Side-chain swaps in a nanobody against an HPt domain-containing protein

The target was an HPt domain-containing protein from Eubacteriales, possibly a single domain of it: MNQEIKEELSAAGVNMKEALERLMNNEMLLERLLIKFKADKNFEGLEKALGEQKYEEAFHCAHTLKGVAGNLGMEKLMEADIVVVEKLRSQNYDGIETDMEAVRNAYTSVMDVIQKIG

The starting binder was a nanobody, numbered sequentially rather than by an antibody scheme: EVQLVESGGGLVQPGGSLTLSCAASGFIKGKVDQAWYRQAPGKKRELVAGINKNGRSSYADSVKGRFTISRDNAKNSVYLQMNSLRAEDTAVYYCAALKIEFEFSIGIYFYWGQGTLVTVSS

Here is the predicted structure of the unmutated complex.
């Protein structure tokens, strides 16, 4: 993974130092995990479930996305997603559409960079 | 239960060669990434070489061209061929295996061996 891609990941909200340290500084491993993240279904599932008002399914998708983002150092995505997770947990949906815009923006930003890796 | 056992460490002169072996016992679900790390006294543990589940390898800049990682899946073993050894290669070398589960969250599990000492001395 070249330096330009690493800089773009940081600009998209990835804490590169923490992500690498969590993986024992194995860049090849981080690259493979990011490529595998291309197959993520949780964001798409979250959007669909919210649109259908299936809040238990939405919570599962959001909670899983939070865990995956956290393990990959995707700080911006994780922080945006936490807001949605807590609203779903509390069954208080006020403003959740706005919060989902933050999740979508963070997700799209990191996914655009990840597409360039492989 | 997975166990990793390193062997092949020892004392060698500068310019010499050693082959480290890492035998894995037990079964790990799915294919795994494996790597060699080393830790010199007073230093942090550093990555030396990695080999992913698809057979692609990578090396720290300090060892490129001198060290070669390989894997024998039939023997459940990973090897590190170390050539042109230098004093700065003196360290305890650790074998690591990494299991990744991509179900409801990324599960990232490191399995470590006990280490084998390599001393490069005149």
């Amino acid at each position: 993974m070249n330096q330009e891609i690493k800089e773009e990941l940081s600009a998209a909200g990835v804490n590169m130092k923490e992500a690498l340290e969590r993986l024992m500084n194995n860049e090849m491993l981080l690259e493979r995990l990011l490529i595998k993240f291309k197959a993520d279904k949780n964001f798409e599932g979250l959007e669909k479930a919210l649109g259908e008002q299936k809040y238990e399914e939405a919570f599962h998708c959001a909670h899983t996305l939070k865990g995956v983002a956290g393990n990959l150092g995707m700080e911006k995505l994780m922080e945006a997603d936490i807001v949605v997770v807590e609203k779903l947990r509390s069954q208080n949906y006020d403003g959740i559409e706005t919060d989902m815009e933050a999740v979508r923006n963070a997700y799209t930003s990191v996914m655009d960079v990840i597409q360039k890796i492989g | 239960e997975v166990q990793l056992v390193e062997s092949g460490g020892g004392l060698v002169q500068p310019g010499g060669s050693l082959t480290l072996s890492c035998a894995a016992s037990g079964f790990i679900k799915g294919k795994v990434d494996q790597a060699w790390y080393r830790q010199a006294p007073g230093k942090k543990r550093e990555l030396v070489a990695g080999i992913n589940k698809n057979g692609r390898s990578s090396y720290a800049d300090s060892v490129k061209g001198r060290f070669t990682i390989s894997r024998d899946n039939a023997k459940n073993s990973v090897y590190l061929q170390m050539n042109s050894l230098r004093a700065e290669d003196t360290a305890v070398y650790y074998c690591a295996a990494l299991k990744i589960e991509f179900e409801f969250s990324i599960g990232i599990y490191f399995y470590w061996g006990q280490g084998t000492l390599v001393t490069v001395s005149s």

None of these binders was made or tested, and all structures and binding effects are computed predictions.

Round 1 combined S58N in the binder's CDR2 with F110Y in CDR3, and the variant ranked lower than the start. S58 had rested against target M28, and F110 against target L23 and M24. The variant could not be placed reliably on the target, so neither swap could be singled out. The starting sequence remained the working design.

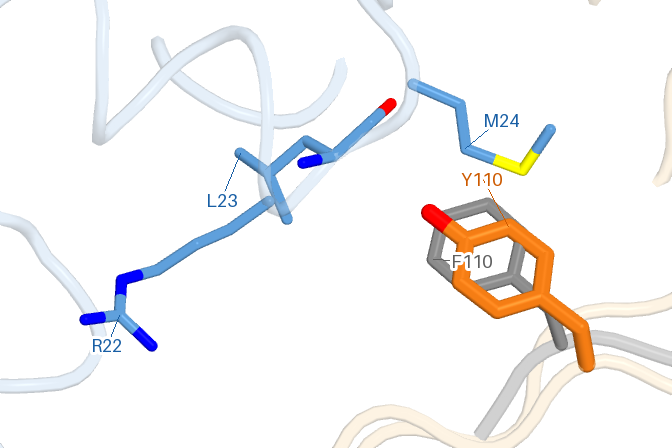
F110Y is shown with target R22, L23 and M24, with the old side chain gray, the new one orange and target residues blue. Each close-up shows one of several predicted models, with close polar atoms joined by dashes; only those that persist from model to model count as bonds in the text.

In round 2, D33P in CDR1 and G107T in CDR3 were predicted to destabilize the complex. D33 had formed a salt bridge with target R32, which proline cannot make, while G107 had no lasting contact. Both swaps restrict the backbone, but without a dependable model of the complex the cause stayed open.

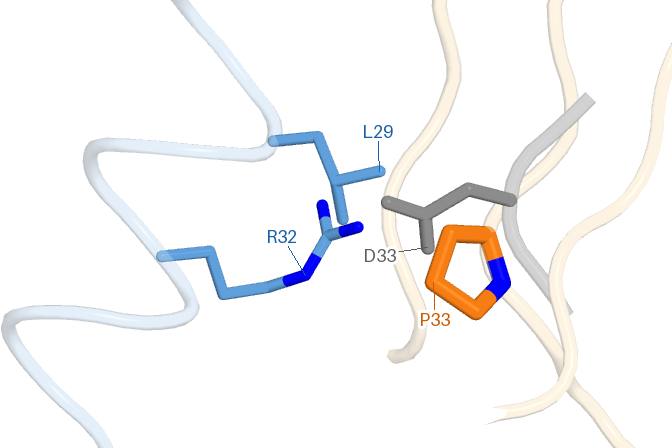
D33P is shown with target L29 and R32.

Round 3 introduced D33I, G50Y, K53I and R56K, and the variant was expected to be a weaker binder. The swaps removed a like-charge pairing between binder K53 and target R32, but also replaced D33 and R56, the salt-bridge partners of target R32 and E31. Tyrosine added bulk where G50 had grazed target M28. The resulting binding geometry was uncertain.

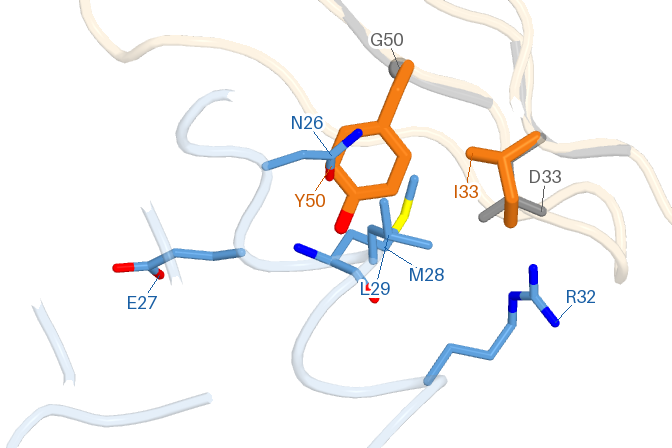
D33I and G50Y are overlaid on the earlier pose, beside target N26, E27, M28, L29 and R32.

Round 4 paired N52G with S58N in CDR2, and the modelled interface improved. N58 kept the serine's contact with target M28 and added a hydrogen bond to target N26, plausibly because its amide reaches farther. G52 only brushed M28 and binder R56 stopped packing against it, while binder F102 gained contact with target V68. Both swaps entered the working design, their separate contributions unknown.

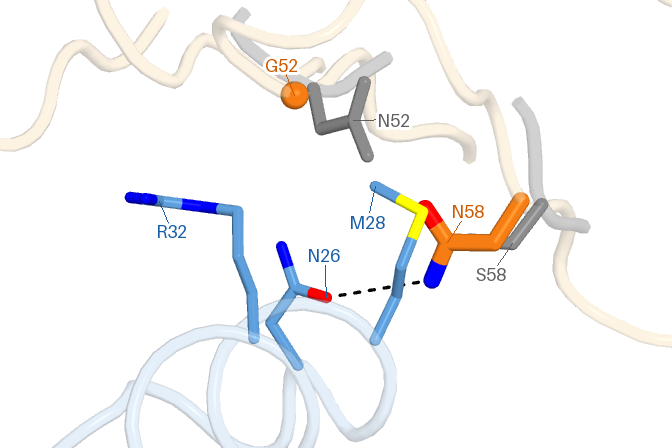
S58N and N52G are shown with target N26, M28 and R32.

With K29V in CDR1 and E103D in CDR3, the round 5 variant was predicted to bind worse. Neither lysine nor valine at position 29 engaged the target steadily, and the shorter D103 lost only a faint contact with target T64. These small differences did not explain the result.

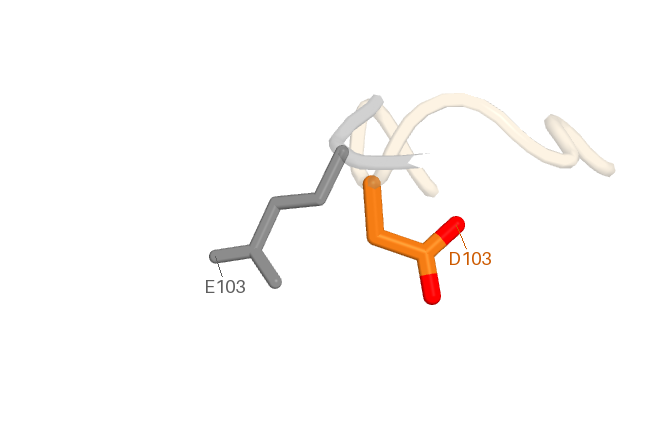
E103D is shown, with no target residue near enough to draw.

Round 6 made the swaps D33P, Q34M, E101D and F110Y, which together were predicted to stabilize the complex. Whereas F110 had lain against target L23 and M24, Y110 lay against target R22 and hydrogen-bonded to its backbone, a role suited to a ring bearing a hydroxyl. P33 gave up the salt bridge to target R32, M34 grazed target M24, and D101 made no steady contact.

The binder also shifted. Its Y37 lost both packing and a hydrogen bond with target M24, its A35 and L47 closed on that methionine, and L47 traded target N26 for N25. All four swaps were carried forward. D33P and F110Y had each appeared in a lower-ranked variant, so a combination's result was a poor guide to its individual members.

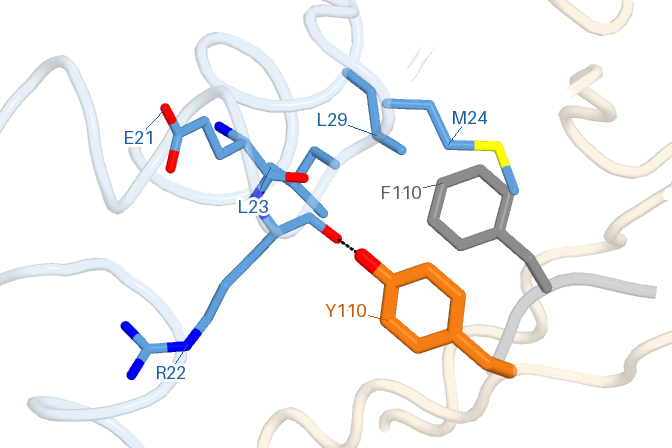
F110Y is shown with target E21, R22, L23, M24 and L29.

Round 7 placed two tyrosines in CDR3, I100Y and I108Y, and the variant ranked far lower. I100 had packed against target L29 and L33, and I108 against target L23 and N71. No reliable bound arrangement emerged. One reading is that this leucine-rich surface could not accommodate a larger, more polar ring at one or both positions.

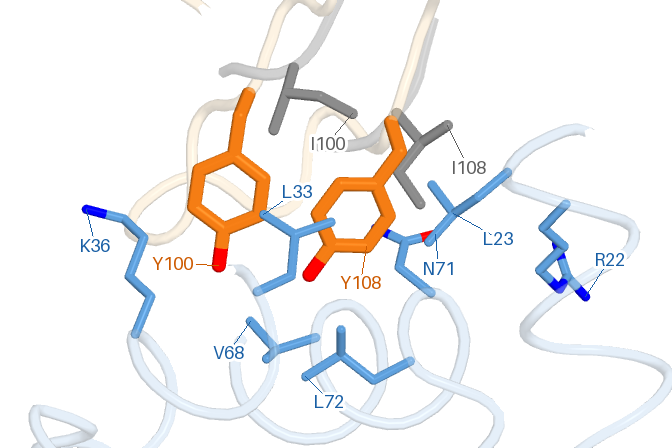
I108Y and I100Y are shown with target R22, L23, L33, K36, V68, N71 and L72.

In round 8, G52Y, A96V, I106V and I108Y gave what was expected to be a much weaker binder. I106 had contacted target L33, V68 and L72 while its backbone hydrogen-bonded to target N71. Valine would have less reach across that hydrophobic patch, and the other swaps all added bulk near the target. The variant's placement was too uncertain to separate these effects.

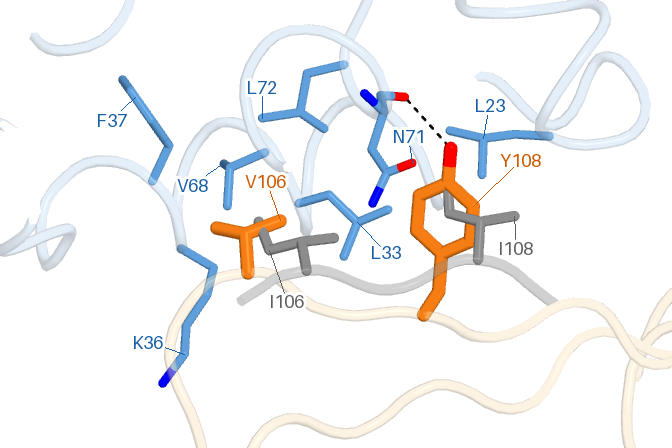
I106V and I108Y are shown with target L23, L33, K36, F37, V68, N71 and L72.

Round 9 tested G52E alone, and the modelled interface deteriorated sharply. The glutamate pressed against target N26, which glycine had hardly reached, and binder K53 no longer sat near the like charge of target R32. Neither change obviously explained the loss. Position 52 may have had little room for a long side chain, or may have held a charge poorly without a partner.

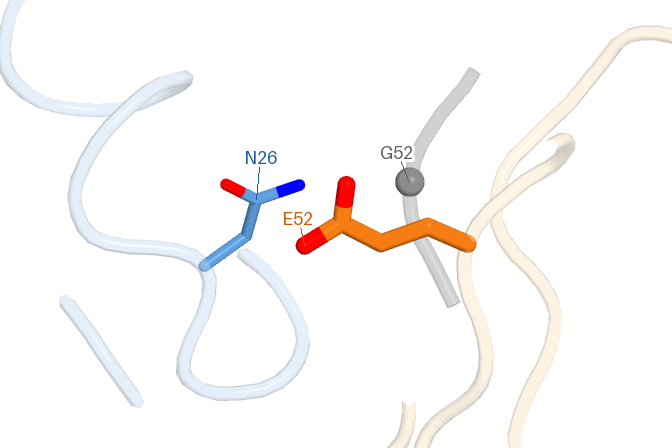
G52E is shown with target N26.

The single CDR3 swap of round 10, F102T, yielded a variant predicted to bind far better. F102 had leaned on target L33 and K36, and threonine kept only the K36 contact. Binder I106, however, gained contacts with target K36 and F37. This suggested that removing the ring let the loop seat I106 more fully against the target's helices. T102 joined the working design.

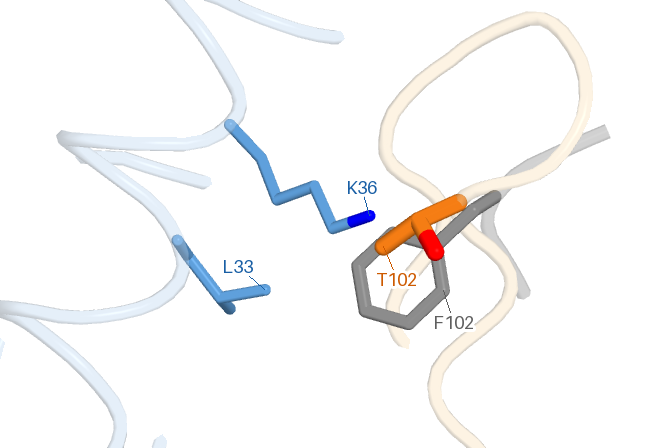
F102T is shown with target L33 and K36.

Round 11 brought P33W and M34F into CDR1, and the variant ranked lower. W33 packed against target L29, which proline had only skimmed, and F34 stayed at the edge of target M24. Meanwhile binder Y110 lost contacts it had in the working design, namely a hydrogen bond to the backbone of target E21 and packing against M24. The added bulk may have cost more in CDR3 than it gained locally.

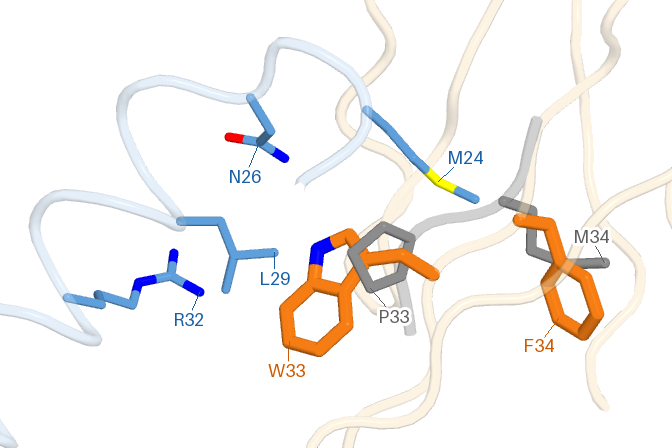
P33W and M34F are shown with target M24, N26, L29 and R32.

In round 12, A96L, A97M, T102E and Y110E were predicted to destabilize the complex greatly. L96 reached target M24, M97 had no steady contact, and E102 formed a salt bridge with target R32. However, E110 lost the tyrosine's packing and its hydrogen bonds to the backbone of target E21 and R22, and binder I106 left target V68. These losses plausibly outweighed the new contacts.

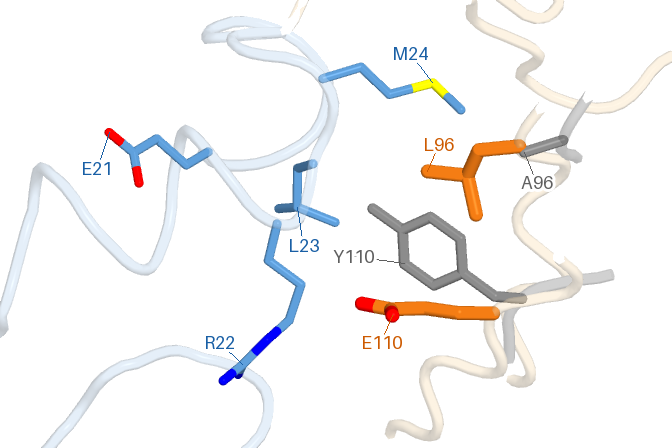
Y110E and A96L are shown with target E21, R22, L23 and M24.

Round 13 combined A35L, I100D, I106W and Y110F in a variant predicted to bind far worse. It had no trustworthy pose, but the old contacts suggested several liabilities. Aspartate put a charge where I100 had met target L29 and L33, leucine and tryptophan enlarged side chains already packed against the target, and phenylalanine lacked the hydrogen-bonding hydroxyl of Y110.

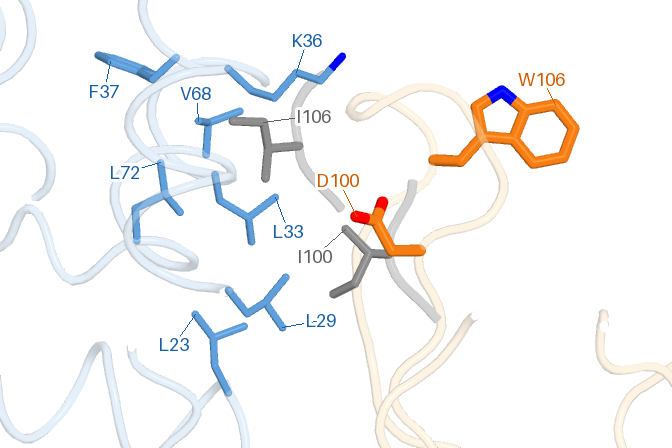
I106W and I100D are overlaid on the earlier pose, beside target L23, L29, L33, K36, F37, V68 and L72.

A35I in CDR1 was the only swap of round 14, and it ranked far lower. Isoleucine touched target M24 as alanine had, and binder P33 gained packing there. Yet binder L47 lost target N25, and Y110 lost both its packing against target R22 and its hydrogen bond to target E21. The larger, branched side chain probably acted as a wedge where a methyl group had been enough.

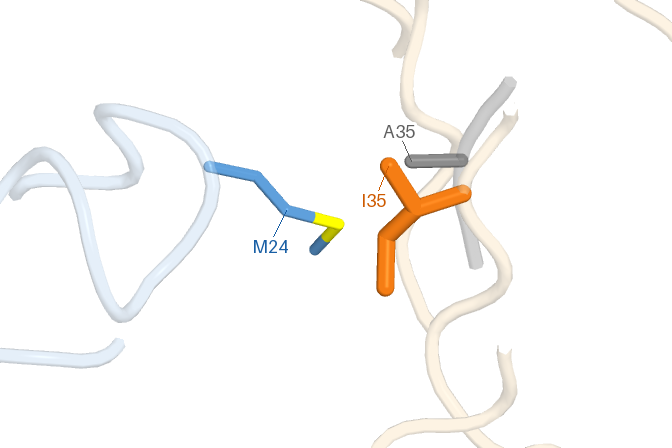
A35I is shown with target M24.

The round 15 variant carried P33I, L98D, S105R and Y110W and was expected to be a far weaker binder. L98 had covered target L23 and M24, a nonpolar surface ill suited to aspartate, and tryptophan was unlikely to reproduce the tyrosine's hydrogen bonds to the target backbone. Both explanations were tentative, because the complex could not be modelled with confidence.

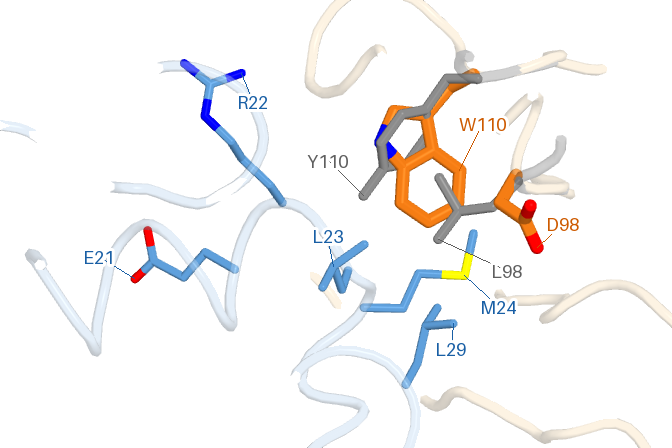
Y110W and L98D are overlaid on the earlier pose, beside target E21, R22, L23, M24 and L29.

After L98H and I108Y in round 16, the modelled interface deteriorated severely. Both original side chains had packed against target L23, and both replacements were more polar rings. No well-defined pose was found. Every variant containing I108Y had ranked far lower, which cast suspicion on tyrosine there, although that swap was never isolated.

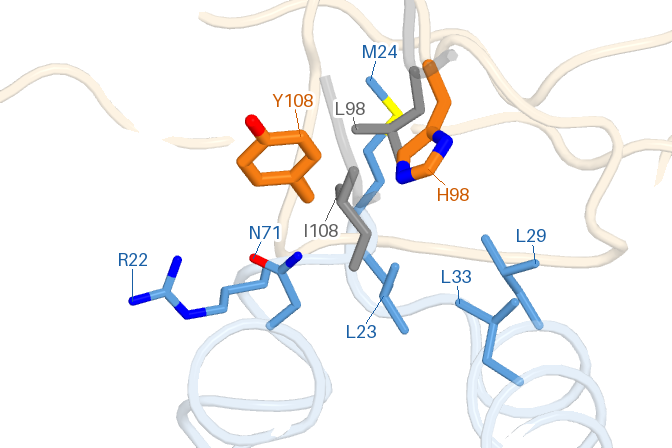
I108Y and L98H are overlaid on the earlier pose, beside target R22, L23, M24, L29, L33 and N71.

Round 17 joined N54S in CDR2 to S105R in CDR3, and the variant was predicted to bind worse. S54 lost a marginal contact with target M28, while R105 packed against target T64, which serine had only grazed. The contacts offered no clear reason for the decline.

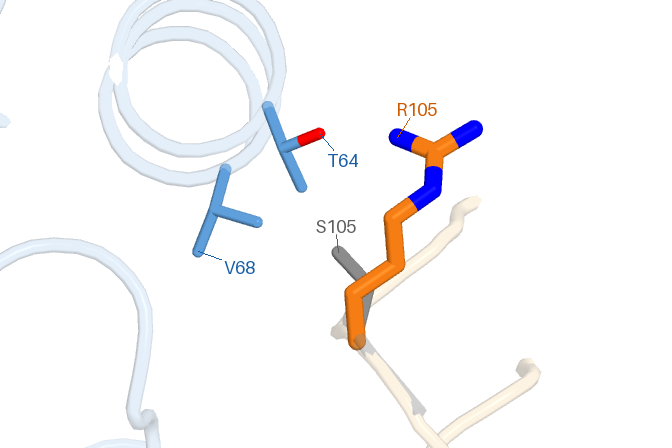
S105R is shown with target T64 and V68.

In round 18, the CDR3 swaps K99E and I108L produced what was expected to be a stronger binder. L108 kept the isoleucine's contacts with target L23 and N71, and position 99 had no steady contact before or after. Binder Y110 lost its hydrogen bond to target E21 and its packing against target M24, so the contacts did not account for the gain. A better aliphatic fit or the change in net charge may have contributed. Both swaps were kept.

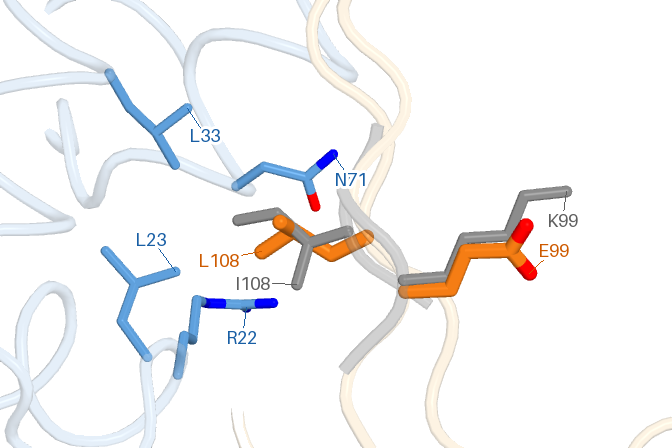
I108L and K99E are shown with target R22, L23, L33 and N71.

Round 19 paired K53D with I100V, and the ranking was essentially unchanged. D53 turned the like-charge pairing with target R32 into a salt bridge, while the shorter V100 kept target L33 but lost target L29. An electrostatic gain may have offset a packing loss, or both may have mattered little. Neither swap was adopted.

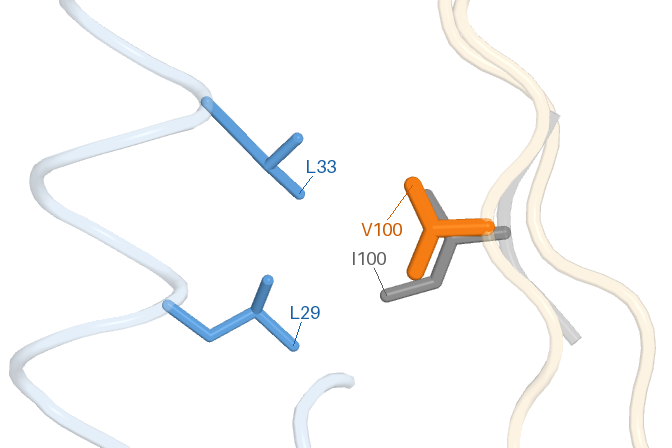
I100V is shown with target L29 and L33.

The working design from round 18 was therefore the best overall. It carried D33P, Q34M, N52G, S58N, K99E, E101D, F102T, I108L and F110Y, had a confidently modelled interface, and was predicted to bind far better than the start.

Its sequence was: EVQLVESGGGLVQPGGSLTLSCAASGFIKGKVPMAWYRQAPGKKRELVAGIGKNGRSNYADSVKGRFTISRDNAKNSVYLQMNSLRAEDTAVYYCAALEIDTEFSIGLYYYWGQGTLVTVSS

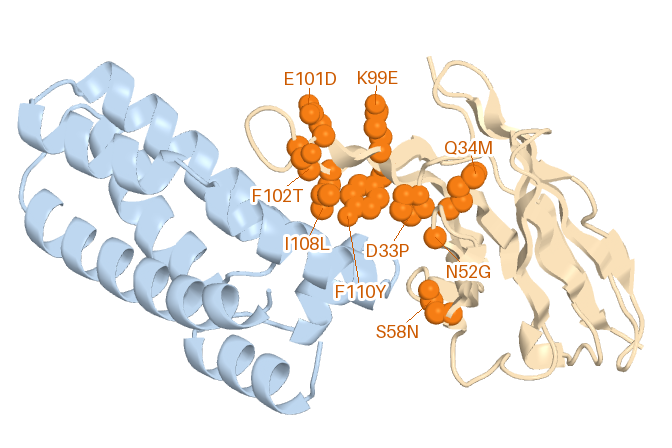
The whole final complex is shown with the target pale blue, the binder pale orange and the side chains that differ from the start as orange spheres.

Overall, the predictions favored aliphatic side chains of modest size against this target's hydrophobic surface. Binder I106 spanned target L33, F37, V68 and L72 and made a backbone hydrogen bond to N71. Binder I100 covered target L29 and L33, and leucine or isoleucine at 108 met target L23 and N71. The target's loop residue M24 was held by binder A35, L47 and L98. Around this core, the favored designs had neutral hydrogen-bonding side chains, with binder N58 bonded in the final model to the backbone of target M24 and binder Y110 to that of target R22. Binder R56 added packing against target M28.

The clearest predicted preferences came from single swaps, and each favored the smaller residue: alanine over isoleucine at binder position 35, glycine over glutamate at 52, and threonine over phenylalanine at 102. Combined swaps argued less directly against rings at 98, 100, 106 and 108, against acidic residues at 98 and 100, and against replacing Y110. A salt bridge to target R32 appeared dispensable, and the predictions did not reward variants that gained one while giving up hydrophobic packing elsewhere.